A binding site that mixes charged side chains, small nonpolar patches and exposed backbone poses a problem of chemical matching. Polar groups give up water when a binder covers them and need new partners in return, while nonpolar surfaces need a fitting shape. The site considered here, on glutaredoxin from Brucella, spread these features across helices, strands and loops, and the binder was a nanobody (VHH). All structures below were computed models, and the outcomes were predictions drawn from them rather than measurements.

Target sequence: MTHTSTPHILIYTTPTCPDCHALKRWLSEQGLSYEERDLSEPEIAEEAKARTGVRVAPITIVGSEIFYGTFVRQKPGLLKALGLNDGL

Starting nanobody sequence: EVQLVESGGGLVQPGGSLTLSCAASGSTSSIGHMAWYRQAPGKKRELVAGILGDGGTYYMDSVKGRFTISRDNAKNSVYLQMNSLRAEDTAVYYCAAYVPLPDTIRAYWGQGTLVTVSS

Folding the sequences together gives this model.
Amino acid sequence: MTHTSTPHILIYTTPTCPDCHALKRWLSEQGLSYEERDLSEPEIAEEAKARTGVRVAPITIVGSEIFYGTFVRQKPGLLKALGLNDGL
Amino acid sequence: EVQLVESGGGLVQPGGSLTLSCAASGSTSSIGHMAWYRQAPGKKRELVAGILGDGGTYYMDSVKGRFTISRDNAKNSVYLQMNSLRAEDTAVYYCAAYVPLPDTIRAYWGQGTLVTVSS
């Protein structure tokens, strides 16, 4: 249970990022909770780069999957990873 | 599709050294970058060190100068040399490997190896 298809969600965001707001709104609409880290902090930005190779918000980590780019670009993979429309 | 097996953990005195190893198998040619994480009792798992595909390295501040990450692509292995160990370094250490896919990056994890730094 703890590793596969679990809804443990970590996001990297910035305060002024429109796609980050869209991502958080969508997650809330799905009833999903998440841990948030602020990419505008230098240590968090280096952590994100080392973890993902990306330091541009938003970054979404669901279990073993890392999604990046705009919210619209991330959404199809997120649906599958979270077991919503594409998951069984 | 990638399996990771950590080894090298154990009990060590403060100030001591350990070398952790992580051997990857399966679809290892698809691995992009690798990293070591740790999780202490009652704490969240945290990134300790990473080694990117271009050879660049990252270390959390508390381990800089004491820990060294390295990678042997011929052996599909990543190592963490831990020197000047402190009680605060006590944790289960996890190896991670990251595989780029068309629209995501997939992380694979080992089962962890316990490091205990105690008198």

Residues are numbered sequentially along each chain, without an antibody numbering scheme. In the starting model, the binder's third complementarity-determining region (CDR3) lay along a target strand. Binder residues Ile105 and Ala107 formed backbone hydrogen bonds with target residues Ile66 and Ser64, respectively, and the binder's Thr104 and Arg106 both reached the target's Glu65. Nearby, the binder's Tyr98 rested against target Ile66, while its His33, Leu47 and Tyr58 met the target helix that carries Ala50.

Each design was compared with the parent sequence, meaning the best design up to that point.

## Design 1: Asp103Met

For the Asp103Met variant, the predicted verdict was an impaired binder. Asp103, in CDR3, had only grazed the target's Phe67 and Arg73, yet with methionine there the binder could not be placed reliably on the target. Such faint contacts did not explain the loss, although the aspartate may have supported the loop's shape or been drawn toward the positive charge of Arg73. The parent sequence was kept.

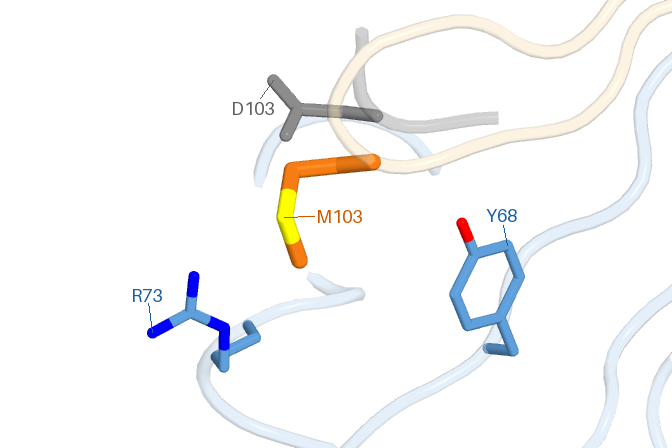
Asp103Met is shown with the old side chain in gray, the new one in orange, and target residues Tyr68 and Arg73 in blue. Here and below, any dashes link polar atoms that lie close in one sampled model; the description keeps to bonds found in a majority of the models.

## Design 2: His33Asn and Leu52Tyr

Consider His33Asn together with Leu52Tyr. Relative to the parent sequence, the predicted affinity was raised. In CDR1, His33 had hydrogen-bonded to the backbone of target Ala50 and Arg51 and leaned against Arg51 and Thr52. The smaller asparagine exchanged these contacts for a hydrogen bond to the backbone of target Lys49.

In CDR2, Leu52 had scarcely reached target Lys49 and Ala50, whereas tyrosine settled against both. An aromatic ring offers a broad face to a lysine's hydrocarbon stem and an alanine's methyl group, which may have helped. Since neither change was tested alone, the credit could not be divided. Both were carried forward.

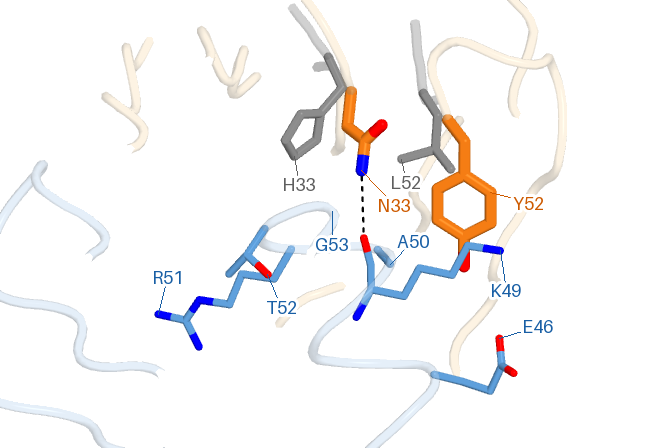
His33Asn and Leu52Tyr are shown beside target Glu46 and the stretch from Lys49 to Gly53.

## Design 3: Thr104Arg

With Thr104Arg, the predicted affinity of the binder rose. This CDR3 threonine had formed hydrogen bonds with target Glu65 and the backbone of Ile66, and had lain against Phe67. Arginine kept the Phe67 contact and replaced the hydrogen bonds with a salt bridge to Glu65. Its long stem and charged tip probably suited a spot where an aromatic ring adjoined a carboxylate.

Elsewhere, the binder's Lys44 gained a salt bridge to target Glu35, and its Arg106 lost contact with target Ser64, so the benefit may not have been entirely local. Arg104 joined the parent sequence.

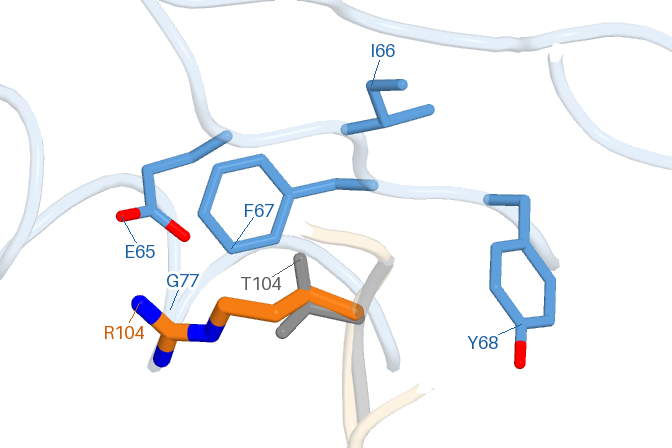
Thr104Arg is shown with target residues Glu65, Ile66, Phe67, Tyr68 and Gly77.

## Design 4: Tyr58Lys

The Tyr58Lys variant was predicted to be a greatly impaired binder. In the parent, this CDR2 tyrosine covered Glu46 and Ala50 of the target helix, but lysine made only glancing contact with Glu46. A positive charge might have seemed a natural partner for a glutamate, yet no salt bridge formed in the model. The ring's fit against the helix was apparently worth more than a flexible charge nearby, and Tyr58 stayed.

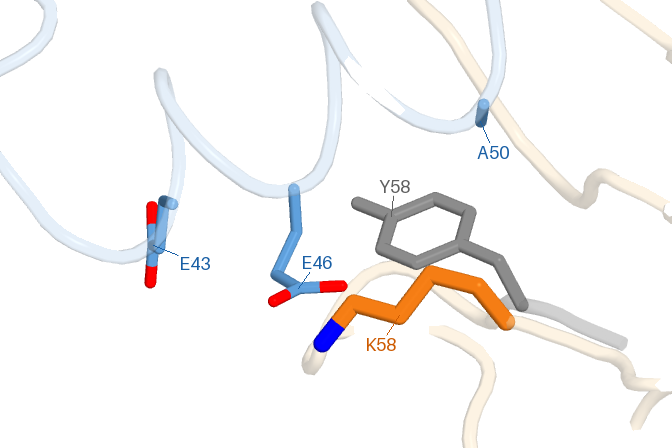
Tyr58Lys is shown near target residues Glu43, Glu46 and Ala50.

## Design 5: Ile105Val

Take Ile105Val, which left the computed affinity about level with the parent's. Ile105, in CDR3, had nestled among target Thr52, Ile66 and Tyr68. Valine, one carbon shorter, kept both the side-chain contact and the backbone hydrogen bond with Ile66 but no longer reached the other two residues. The binder's framework residue Tyr37 also came into contact with target Arg51.

Both isoleucine and valine are nonpolar, branch near the backbone and favor extended strands, which may be why either served. The parent retained isoleucine.

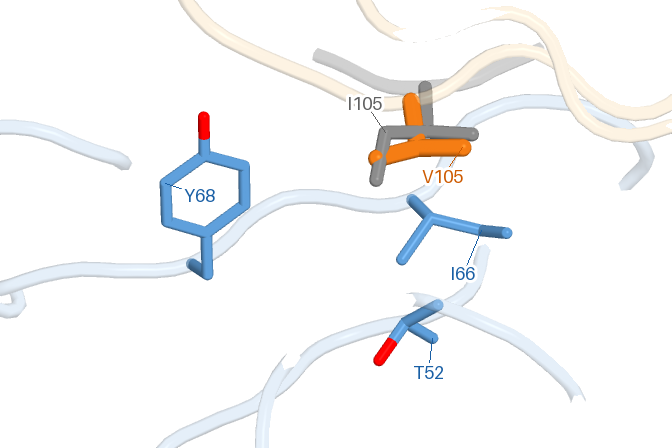
Ile105Val is shown among target residues Thr52, Ile66 and Tyr68.

## Design 6: Arg106Pro

With Arg106Pro, the expected affinity fell sharply. Arg106 had lain along target Glu65 and formed a salt bridge with it, while the proline variant gave no trustworthy model of the complex. Proline removes the charge, lacks a backbone amide hydrogen and restricts backbone rotation. Placed between the binder's Ile105 and Ala107, it may have disturbed their pairing with the target as well as removing the salt bridge. The change was dropped.

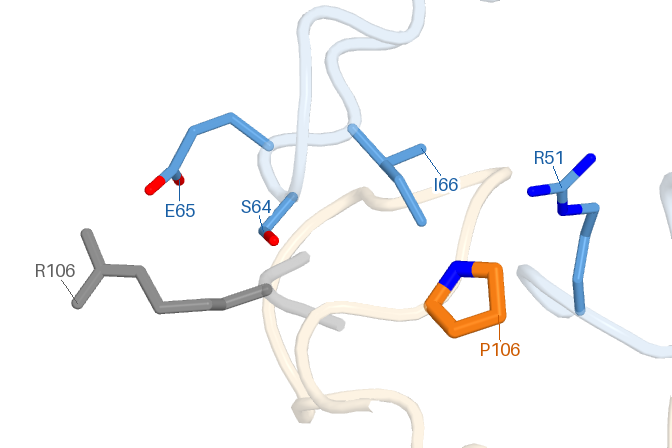
Arg106Pro, laid onto the parent's pose, is shown with target residues Arg51, Ser64, Glu65 and Ile66.

## Design 7: Ile105His

For Ile105His, the computed verdict was a severely impaired binder. Isoleucine had fitted against target Thr52, Ile66 and Tyr68, but the histidine variant's position was too uncertain for its contacts to be read. Given that valine had been tolerated, a reasonable inference was that this niche suited a branched aliphatic group much better than a flat, polar ring. Ile105 remained in the parent.

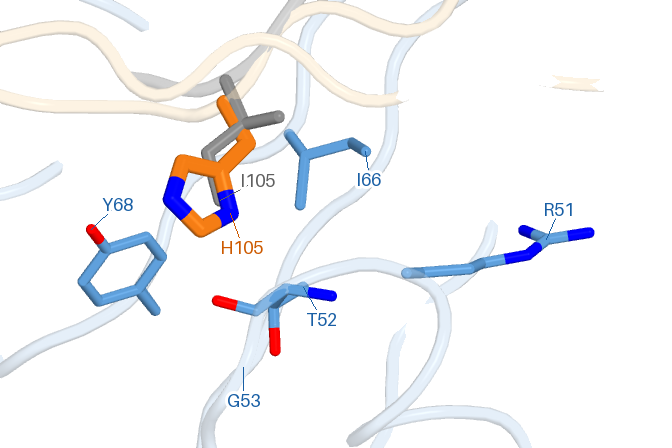
Ile105His is shown with target residues Arg51, Thr52, Gly53, Ile66 and Tyr68.

## Design 8: Tyr98Ser

Consider Tyr98Ser. The predicted affinity was neither appreciably raised nor lowered. This CDR3 tyrosine had pressed against target Arg51 and Ile66, whereas serine only brushed Arg51, and the binder's Tyr37 picked up a contact with that arginine. Either the large ring had contributed little on balance, or the new contact compensated for its removal. A residue can sit in an interface without being essential to it. The parent was unchanged.

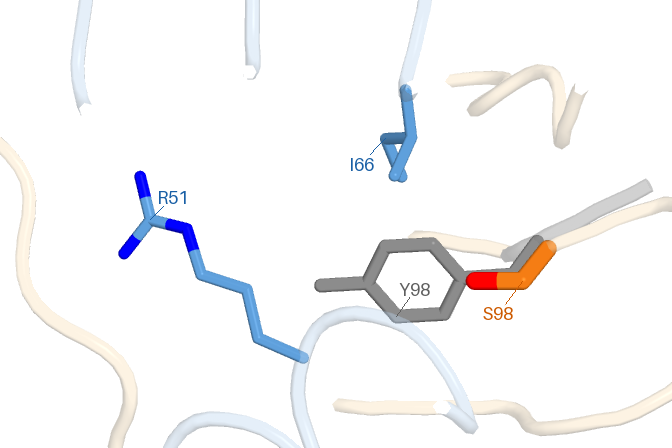
Tyr98Ser is shown next to target residues Arg51 and Ile66.

## Design 9: Tyr98Phe and Arg104Leu

With Tyr98Phe and Arg104Leu together, the modelled affinity fell. Phenylalanine preserved the tyrosine's contacts with target Arg51 and Ile66. Leucine lay against target Glu65 and Phe67 but, being uncharged, could not form the arginine's salt bridge. Loss of that charge pair was the likelier cause, although the paired changes did not establish it. Neither was kept.

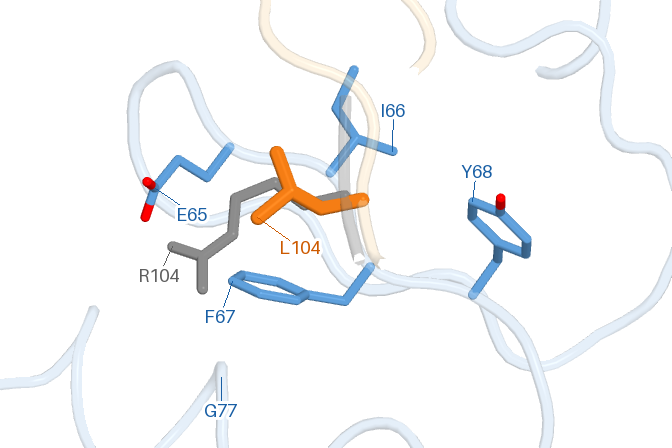
Arg104Leu is shown with target residues Glu65 through Tyr68 and Gly77.

## Design 10: Tyr52Phe and Arg106Lys

The variant carrying Tyr52Phe and Arg106Lys was predicted to be a roughly equivalent binder. Phenylalanine covered target Lys49 and Ala50 as tyrosine had. Lysine lost the arginine's close packing with target Glu65 but maintained the salt bridge and added a hydrogen bond to target Ser64. Each change conserved a chemical feature, the ring in one case and the positive charge in the other, which plausibly accounted for the even result. The parent sequence stood.

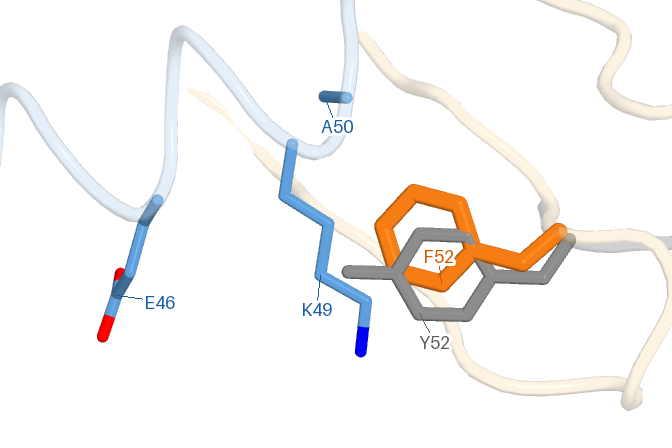
Tyr52Phe is shown with target residues Glu46, Lys49 and Ala50.

## Design 11: Tyr52Asn and Ile105Glu

Take Tyr52Asn combined with Ile105Glu. Relative to the parent, the predicted affinity was greatly lowered, and no dependable binding arrangement emerged. Asparagine removed the ring that had covered target Lys49 and Ala50. Glutamate put a negative charge where isoleucine had met target Thr52, Ile66 and Tyr68, and burying a carboxylate without a partner is generally costly. Either change, or both, could have been responsible, and both were discarded.

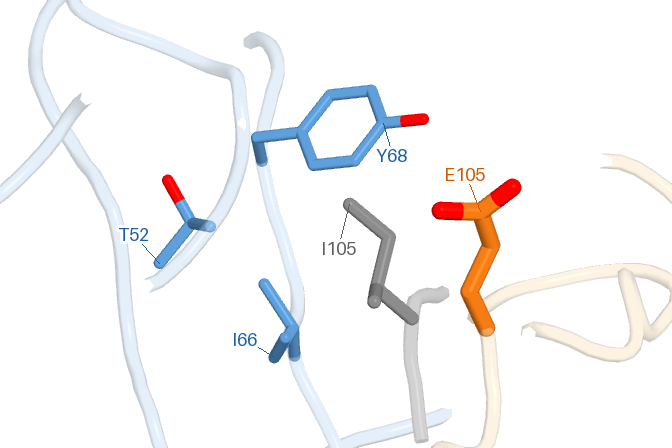
Ile105Glu is shown with target residues Thr52, Ile66 and Tyr68.

## Design 12: Arg104Gly

With Arg104Gly, the computed affinity dropped steeply, and the complex could not be modelled with confidence. Glycine had no side chain to replace the arginine's salt bridge with target Glu65 or its contact with Phe67, and it may also have loosened CDR3. Threonine and leucine, though uncharged, had at least reached Phe67, which could explain why designs containing them fell less far short. Arg104 was retained.

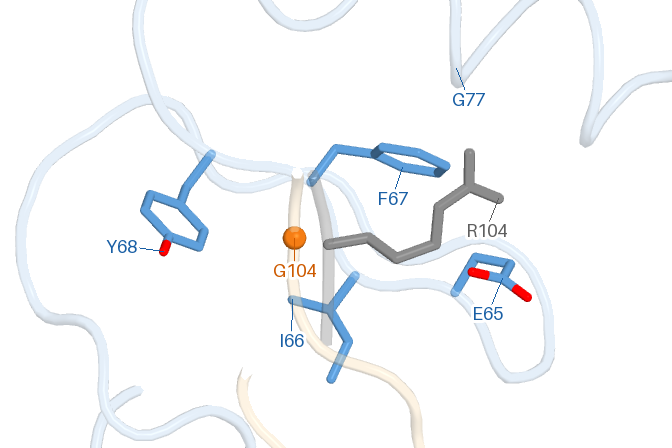
Arg104Gly is shown alongside target residues Glu65, Ile66, Phe67, Tyr68 and Gly77.

## Design 13: Arg106Asn

The predicted verdict on Arg106Asn was an impaired binder. Where arginine had formed a salt bridge with target Glu65, the short, neutral asparagine only skimmed Ser64 and Glu65. Together with the tolerated lysine, this suggested that the position needed reach and a positive charge. The loss was smaller than with proline, consistent with proline carrying an additional backbone penalty. The parent kept Arg106.

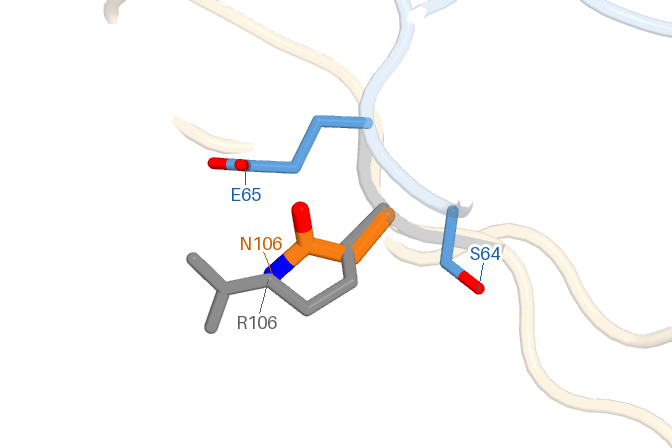
Arg106Asn is shown beside target residues Ser64 and Glu65.

## Design 14: Tyr98Leu

Consider Tyr98Leu. Relative to the parent sequence, the predicted affinity was greatly raised. Leucine gave up the tyrosine's contacts with target Arg51 and Ile66 and sat against Thr52 instead. In the binder's framework, Tyr37 met target Arg51, and Trp109 gained a hydrogen bond to target Ser64.

A medium-sized nonpolar side chain may have let the surfaces settle together while filling space that serine left empty. The Tyr37 contact alone was an unlikely explanation, since it had also appeared with Ile105Val and Tyr98Ser without a gain. Leu98 was carried into the parent sequence.

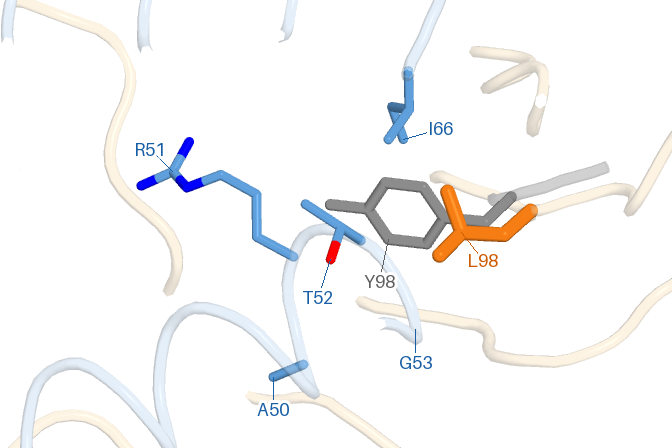
Tyr98Leu is shown with target residues Ala50, Arg51, Thr52, Gly53 and Ile66.

## Design 15: Arg104Lys

With Arg104Lys, the expected affinity stayed about where it was. Lysine preserved the salt bridge to target Glu65 and the contact with Phe67. It also lay closely against Glu65, while the binder's Arg106 ceased to do so. A long, positively charged side chain therefore seemed sufficient, with no special need for arginine's guanidinium group. The change was not adopted.

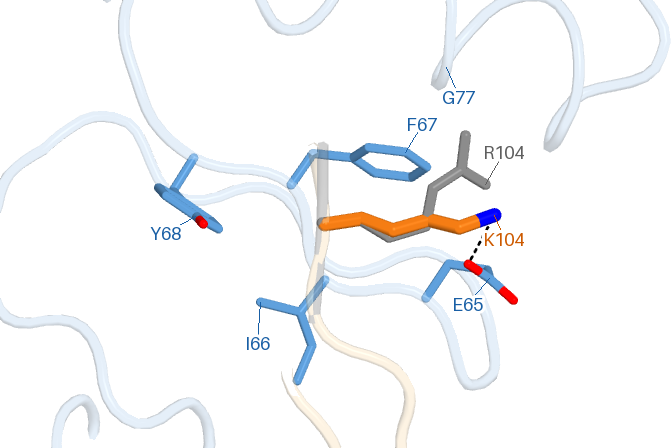
Arg104Lys is shown near target residues Glu65 through Tyr68 and Gly77.

## Design 16: Tyr52Phe

On its own, Tyr52Phe gave what was predicted to be an essentially equivalent binder. Either ring rested on target Lys49 and Ala50, implying that the tyrosine's hydroxyl added little. The binder's Arg106 lost its close packing with target Glu65, again without evident cost. The parent kept Tyr52.

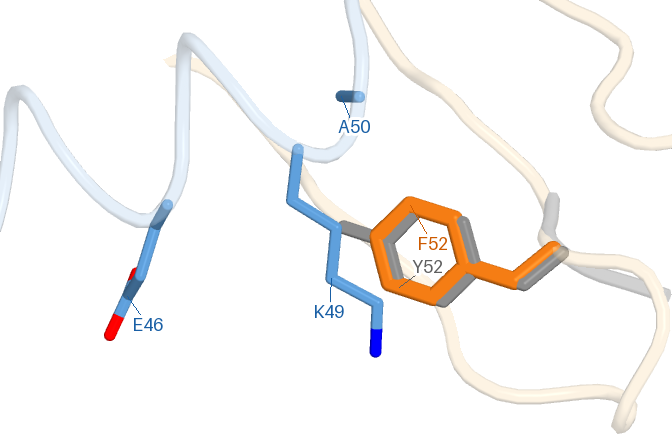
Tyr52Phe is shown beside target residues Glu46, Lys49 and Ala50.

## The resulting sequence and the target's preferences

The best design overall was design 14, which carried His33Asn, Leu52Tyr, Tyr98Leu and Thr104Arg. It was predicted to bind far better than the start, and its interface was modelled with confidence.

Final sequence: EVQLVESGGGLVQPGGSLTLSCAASGSTSSIGNMAWYRQAPGKKRELVAGIYGDGGTYYMDSVKGRFTISRDNAKNSVYLQMNSLRAEDTAVYYCAALVPLPDRIRAYWGQGTLVTVSS

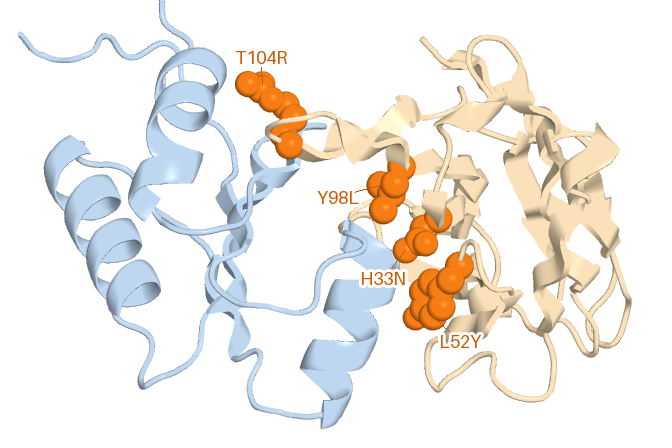
The whole final complex is shown with the target in pale blue, the binder in pale orange, and the side chains that differ from the start as orange spheres.

Along the target strand, the predictions favored a CDR3 whose backbone paired with target Ser64 and Ile66. They favored long, positive side chains, arginine or lysine, at binder positions 104 and 106 to meet target Glu65, with isoleucine or valine between them at 105. Leucine was preferred at binder position 98, against target Thr52, and aspartate over methionine at 103, for reasons the contacts left unclear.

Against the target helix, the predictions favored tyrosine at binder position 58 and an aromatic ring at 52, accompanied by Asn33, whose separate contribution was unknown. They argued against replacing the ring at 58 with lysine, placing polar or charged groups at 105, and removing the positive charge at 104 or 106, above all with glycine at 104 or proline at 106.